Q: The target is a PDZ domain-containing protein from Peronosporaceae.

Target sequence: MSFLSPNDFIVESSTPLVTVKVTRSRLYLTLGVQGTLIAVTSFVQDEFGRPGEVEQSGKVFLGDVLVRINHVFILPGMTPNHVAEIVNSSPRPMALWFERASWEILDGKA

Starting minibinder sequence: EIVIEAWLNPAQKKEFAALLEENLGEDVETIFVKFSKAEKGQVKVYVSSKDRAYLFYIRAMLRQLAEDDDDDDDDRTRVRVRVIKPKKKQ

This is the structural model for those sequences.
């Protein structure tokens, strides 16, 4: 009747997909490449010594992957400079979507 | 392989197809997308690719389609994304 293998299972990700809306022209964070992904590598302070809006939101951590800016989806292989151009040309308020890097998807553990 | 499954209503399916064409264009050849009919008028989508970074971003895209800018407590149409690990016989 049913043919079930222990290897036929479904893993649902419970990692949060977070949205942060920013109004300032600068994000006050740095992006780096982890493999082909664009991830947050550090947060920096503004000219008054304050955290940027993304850091201040409390929703985004180092290593989180930027996946969307407004209606522009980030694709594998984009460089941080390319992403910066998108940020600079995008209207404010600008919505940013981040997701935790999932090692199960990225590592291909078998 | 890792395979993403999601259930979309017809409007979400249309939007997803448009987003793929707008953002991937000819690069869409790096992923395989299949739609099939599902219960209650929904459409089931399967996405696979040899490039796991594309699967990561496509999964994020599908999740965003289910959750617009306003958080809705009604979760009748939430996209459920499933990652199926490949069988490893060797």
């Amino acid at each position: 009747m049913s043919f079930l293998s222990p290897n036929d299972f479904i893993v649902e990700s419970s990692t949060p997909l977070v949205t942060v809306k920013v109004t300032r022209s600068r994000l006050y964070l740095t992006l780096g490449v982890q493999g082909t992904l664009i991830a947050v590598t550090s947060f920096v302070q503004d000219e008054f010594g304050r955290p940027g809006e993304v850091e201040q939101s409390g929703k985004v951590f180092l290593g989180d992957v930027l996946v969307r800016i407004n209606h522009v989806f980030i694709l594998p292989g984009m460089t941080p400079n390319h992403v910066a151009e998108i940020v600079n040309s995008s209207p404010r308020p600008m919505a940013l979507w981040f997701e935790r890097a999932s090692w199960e998807i990225l590592d291909g553990k078998a | 392989e890792i395979v993403i499954e999601a259930w979309l209503n017809p409007a979400q399916k249309k939007e997803f197809a448009a987003l793929l064409e707008e953002n991937l264009g000819e690069d869409v050849e790096t992923i395989f997308v299949k739609f099939s009919k599902a219960e209650k008028g929904q459409v089931k989508v399967y996405v696979s690719s040899k490039d796991r970074a594309y699967l990561f971003y496509i999964r994020a895209m599908l999740r965003q389609l289910a959750e617009d800018d306003d958080d809705d407590d009604d979760d009748r149409t939430r996209v459920r994304v499933r990652v199926i690990k490949p069988k490893k016989k060797q």

A: All structures here, and all effects of changes on binding, are computed rather than measured.

Q: What does F56Y/R82N/K87N do to the starting binder?

A: It is predicted to be deleterious. These changes fall in helix 3, strand 4 and a loop, but neither design can be placed reliably on the target, so contacts offer no explanation. The start remains the running best.

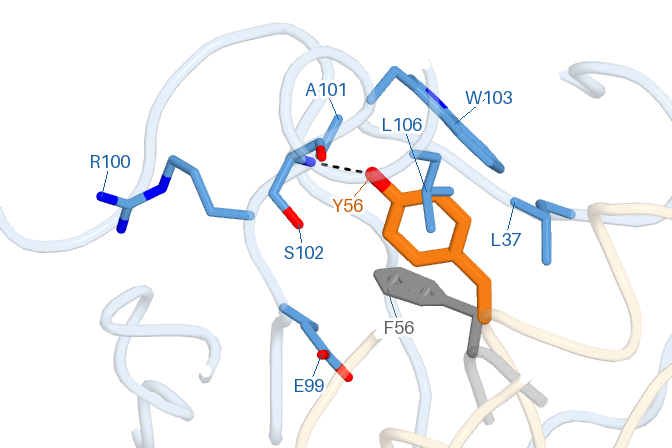
Binder change F56Y, old side chain gray and new orange, with target residues including L37, E99 and W103 in blue. The close-ups each come from a single predicted structure, whose polar contacts are dashed; a bond that most other predictions lack is treated as absent in the text.

Q: What about A53D/Y57V/Q64S, all in helix 3?

A: This step is predicted to be beneficial and becomes the running best. A defined pose appears. Binder D53 hydrogen-bonds to target T36, including its backbone, and lies against L37 and P76. Binder V57 also meets that proline, while S64 hydrogen-bonds to target R68 and touches W97. Shorter side chains at 57 and 64 may let the helix approach, though no change is isolated.

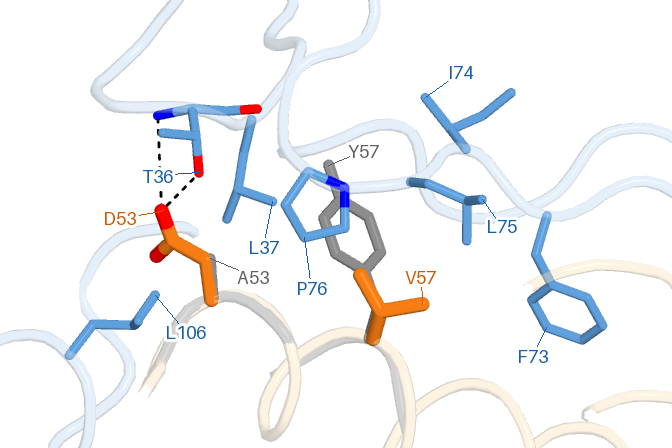
Y57V and A53D near target T36, L37 and P76.

Q: How does I2L/L24V/A60I fare?

A: The prediction is neutral, so it is not kept. In helix 3, I60 adds target F73 to alanine's contact with V67. However, the pose shifts, and binder D53 loses a hydrogen bond to target T36 and its packing against L37. Gains and losses may cancel.

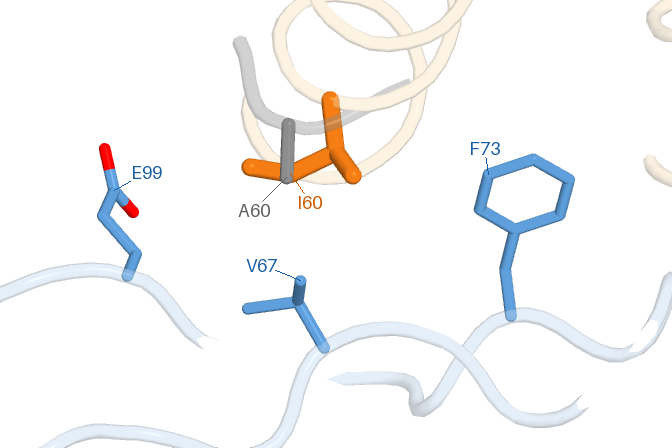
A60I beside target V67, F73 and E99.

Q: And I2L/L24Y/R52Y/F56K?

A: It is predicted to be deleterious and is dropped. No reliable pose remains. Binder F56, in helix 3, normally nestles among target L37, V65, V67, E99, R100 and W103. A charged lysine plausibly suits this largely hydrophobic pocket poorly, although the other changes may contribute.

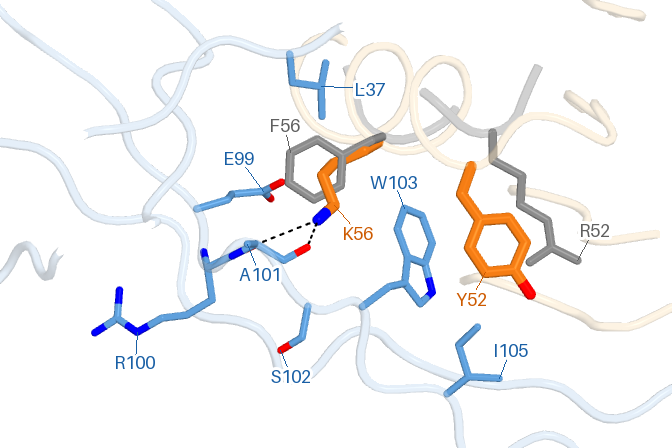
F56K and R52Y with target L37, E99, W103 and I105.

Q: What comes of L24F/D53N/V57T?

A: A neutral prediction leaves the running best as it is. In helix 1, F24 rests on target L75 and P76, where leucine only grazes L75. Binder N53 still hydrogen-bonds to target T36 but loses the backbone bond and the P76 contact. T57, shaped much like valine, stays against target P76.

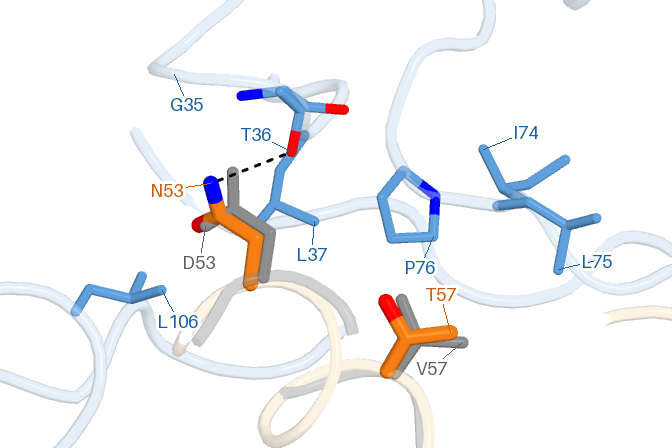
D53N and V57T near target T36, L37 and P76.

Q: What happens with A60T/V79D/V81A?

A: This too is predicted to be neutral and is set aside. In a shifted pose, binder T60 reaches target F73 and hydrogen-bonds to E99. Meanwhile, trimming V81 in strand 4 removes its contacts with target V11 and W103, perhaps offsetting that gain.

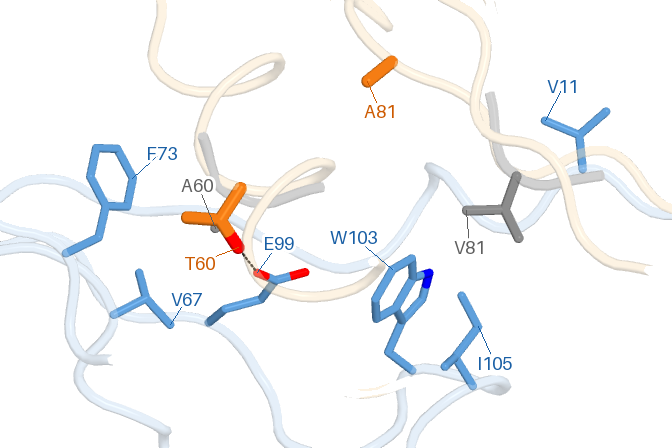
A60T and V81A with target V11, F73, E99 and W103.

Q: How about L19I/L24P/A60I?

A: It is predicted to be strongly deleterious and is discarded. The binder no longer docks convincingly. Proline lacks the backbone hydrogen that helices use, so L24P may distort helix 1. A60I is a weaker suspect, since it also appears in a neutral step.

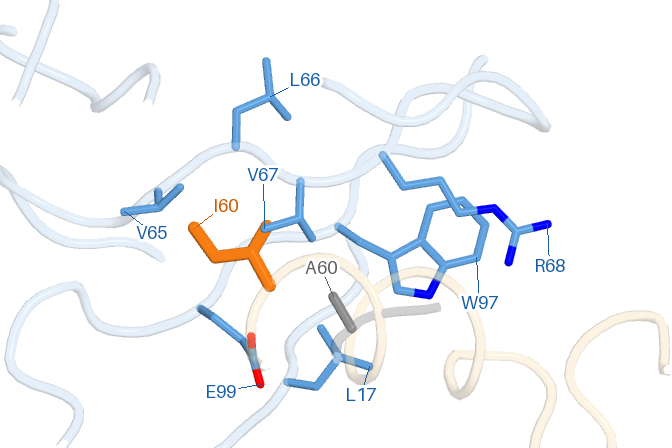
A60I, with the variant laid onto the earlier pose, near target L17, V67 and E99.

Q: What does F56P/M61Y/K88M give?

A: Another strongly deleterious prediction, so the running best stands. Again the pose becomes uncertain. Proline removes the binder's aromatic ring from the pocket around target V65 and W103, and may kink helix 3. Replacing binder M61, which lies against target F73, could add to the damage.

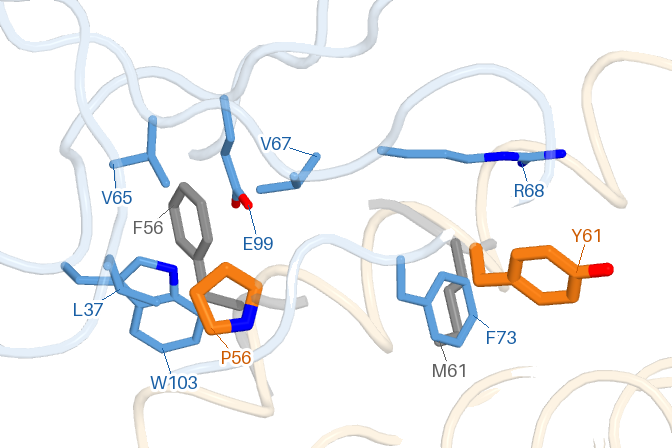
F56P and M61Y among target L37, V65, F73 and W103.

Q: And N23Q alone?

A: It is predicted to be beneficial and is carried forward. Asparagine in helix 1 simply touches target F73. Glutamine keeps that contact, adds target V72, and hydrogen-bonds to the backbone of H71 and F73. Its extra methylene probably brings the amide within reach.

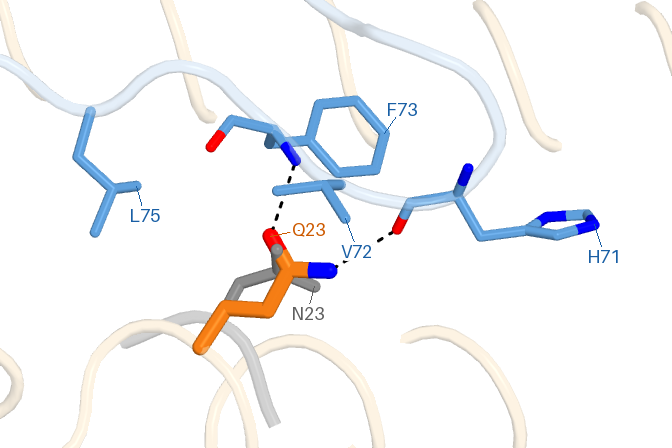
N23Q beside target H71, V72 and F73.

Q: What is the effect of E15R/E67Q/V83R/I84E?

A: The step is predicted to be beneficial, and all four changes are kept. In helix 3, E67 only skims the target, whereas Q67 fits against target P16, L17 and W97 and hydrogen-bonds to the L17 backbone. An uncharged amide may suit that nonpolar patch better, though it cannot take sole credit. In strand 4, R83 settles on target F9, while E84 gives up isoleucine's contacts with target L4 and D8. Binder R15 makes no lasting contact.

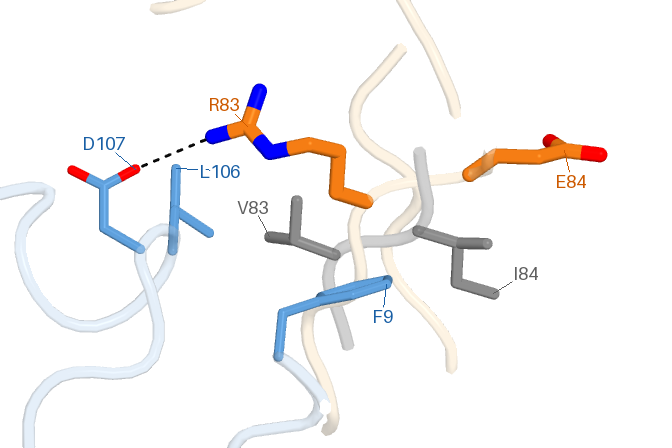
V83R and I84E, with the old binder laid onto the new pose, near target F9, L106 and D107.

Q: Where does N9S/Y54L/R63K lead?

A: To a new running best, as it is predicted to be beneficial. Binder L54 touches target P76 just as tyrosine does. K63 preserves arginine's salt bridge with target E99 and hydrogen bond to the T15 backbone, and the binder's S9 has no stable partner. Binder A60 gains target L17, but some contacts with target V11 and E12 disappear, so the contacts do not clearly explain the gain.

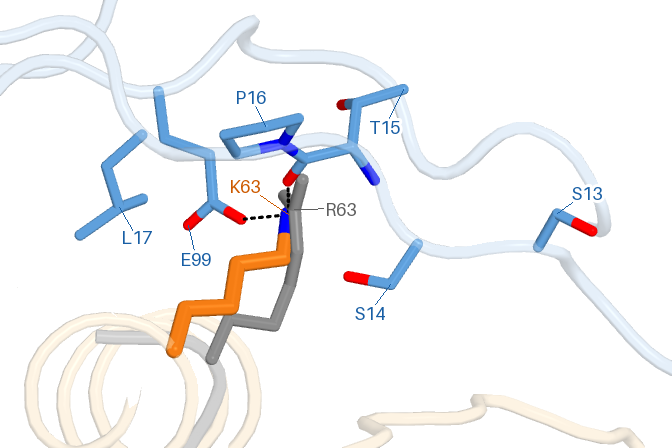
R63K near target T15, L17 and E99.

Q: What about M61L/V79F/P86S?

A: It is predicted to be strongly deleterious and is not kept. The changed positions reveal little: binder L61 still meets target F73, F79 only brushes the target, and S86 stays free. Elsewhere, binder L19, F56 and R80 lose target F73, V67 and V11, respectively, suggesting an indirect disturbance.

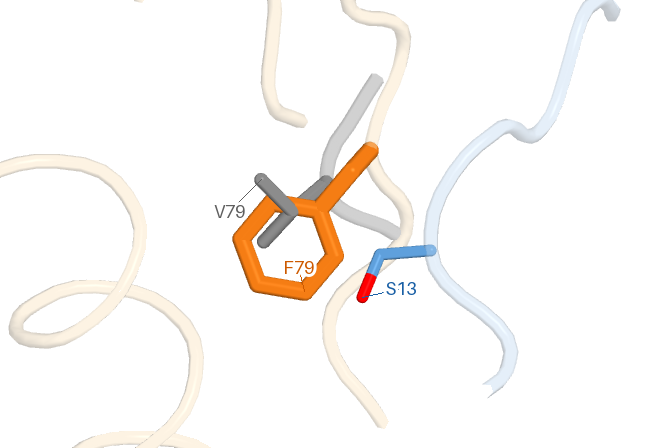
V79F, with the old binder laid onto the new pose, near target S13.

Q: How does F56W/K63Y/R80Q/K85P compare?

A: The prediction is strongly deleterious, and the running best stays. Binder W56 occupies the pocket and hydrogen-bonds to target E99, but loses V67 and R100. Binder Y63 gives up the salt bridge with target E99 and the bond to T15, and nearby helix 3 residues shed contacts too. Added bulk and lost charge may both unseat the helix.

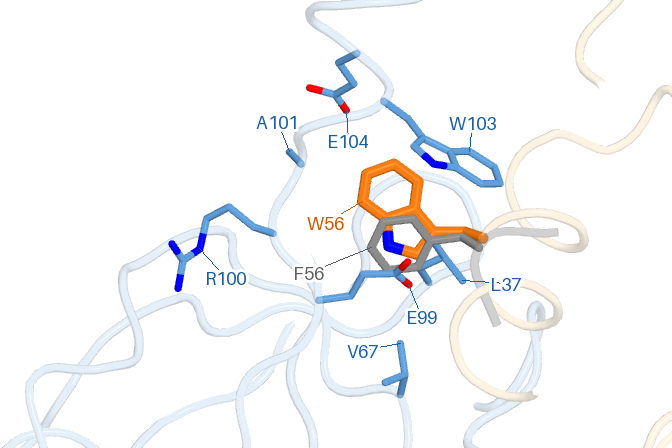
F56W among target L37, V67, E99 and W103.

Q: And K40G?

A: It is predicted to be neutral and is not adopted. Neither lysine nor glycine in this binder loop holds a contact with the target, which likely explains the indifference.

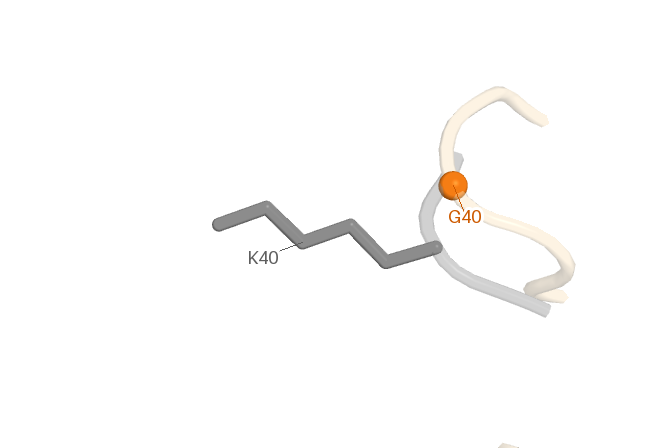
K40G, with no target residue close enough to draw.

Q: What follows from I2F/R52Q/R59Y/R83H?

A: This step is predicted to be deleterious, so it is dropped. In helix 3, Y59 still touches target W103 but cannot replace arginine's salt bridge with E99. In strand 1, F2 loses isoleucine's packing against target W103 and L106. Either loss could matter, despite binder H83 meeting target F9.

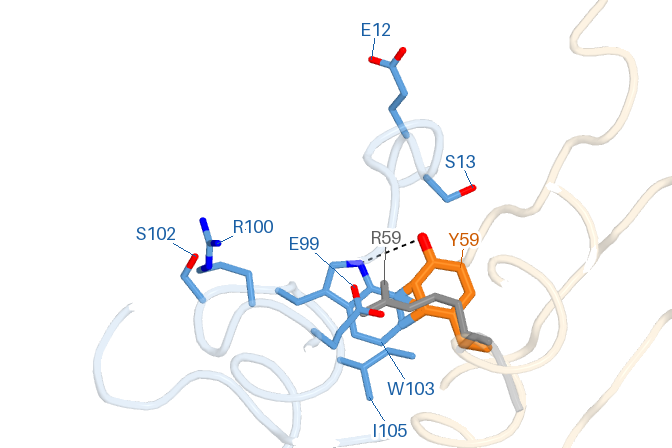
R59Y near target S13, E99 and W103.

Q: What about Q23N/R59K/D68E?

A: Together they are predicted to be neutral, and none is kept. Binder K59 and E68 preserve the salt bridges with target E99 and R68, suggesting that charge matters more than exact shape there. Binder N23 loses glutamine's backbone hydrogen bonds and touches target L75 instead. Given the earlier N23Q result, something may compensate, but the contacts do not establish what.

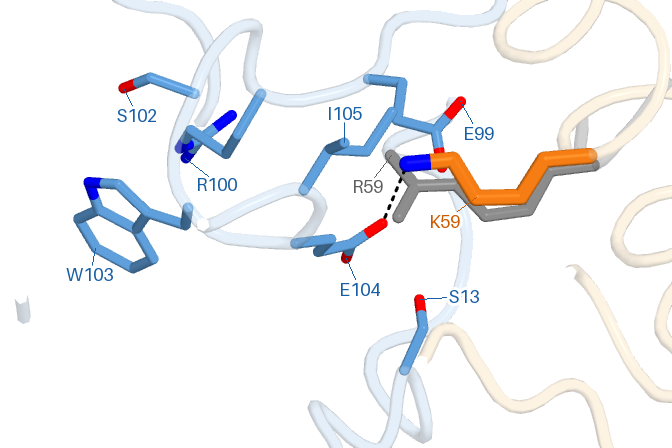
R59K beside target S13, E99 and W103.

Q: How does I2V/Q23D/D53R/K85R turn out?

A: It is predicted to be deleterious and is left behind. Binder D23 loses the bonds to target H71 and F73, perhaps because aspartate lacks glutamine's hydrogen-bond donor. Binder R53 lies against target T36 without hydrogen-bonding to it, and binder positions 2, 56 and 59 all let go of target W103.

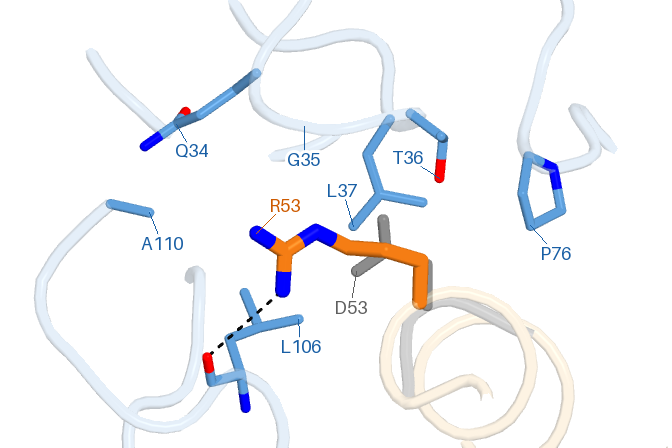
D53R near target T36, L37, P76 and L106.

Q: And L19I/D27K/K34R?

A: It is predicted to be beneficial and becomes the running best. In helix 2, K27 hydrogen-bonds to the backbone of target P76, where aspartate has no lasting contact. Lysine can donate to that carbonyl, a plausible but unisolated source of the gain. Binder I19 keeps leucine's contact with target F73, and R34 remains outside the interface.

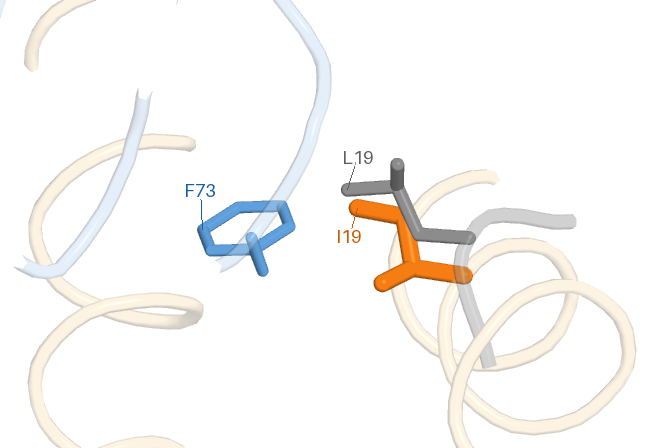
L19I beside target F73.

Q: Which design is best overall?

A: That last one, with far better predicted binding than the start and a confidently modelled interface. It carries N9S/E15R/L19I/N23Q/D27K/K34R/A53D/Y54L/Y57V/R63K/Q64S/E67Q/V83R/I84E.

Final sequence: EIVIEAWLSPAQKKRFAAILEEQLGEKVETIFVRFSKAEKGQVKVYVSSKDRDLLFVIRAMLKSLAQDDDDDDDDRTRVRVRREKPKKKQ

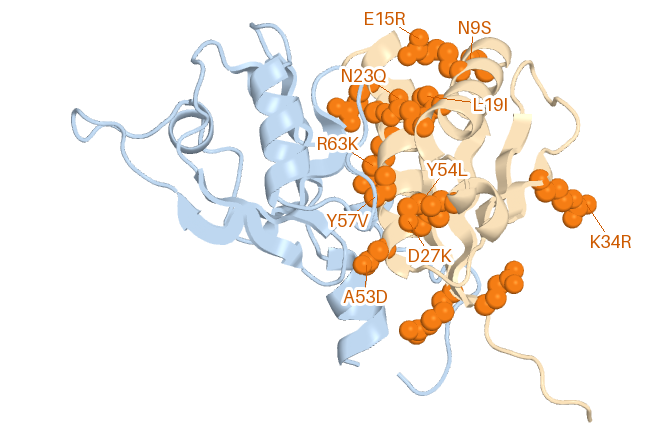
The final complex, target pale blue and binder pale orange, with side chains that differ from the start as orange spheres.

Q: What does this target want from a binder?

A: The predictions favor an interface built on helix 3, with phenylalanine at binder position 56 among target L37, V65, V67 and W103. Around it, they favor positive side chains at 59 and 63 for target E99, a negative one at 68 for target R68, and a short hydrogen-bonding one at 53 for target T36. Compact residues suit binder positions 57, 60 and 64, and glutamine at 67 reaches the backbone of target L17.

On the flanks, they favor glutamine at 23 and lysine at 27 to engage the target's backbone, with nonpolar side chains at 19 and 61 against target F73, and at 2, 4 and 55 against target W103.

They appear to disfavor proline in the contacting helices, lysine or tryptophan at 56, tyrosine at 59 or 63, and losing the hydrogen bonds at 23 and 53 together. Each of those warnings comes from steps that combine several changes.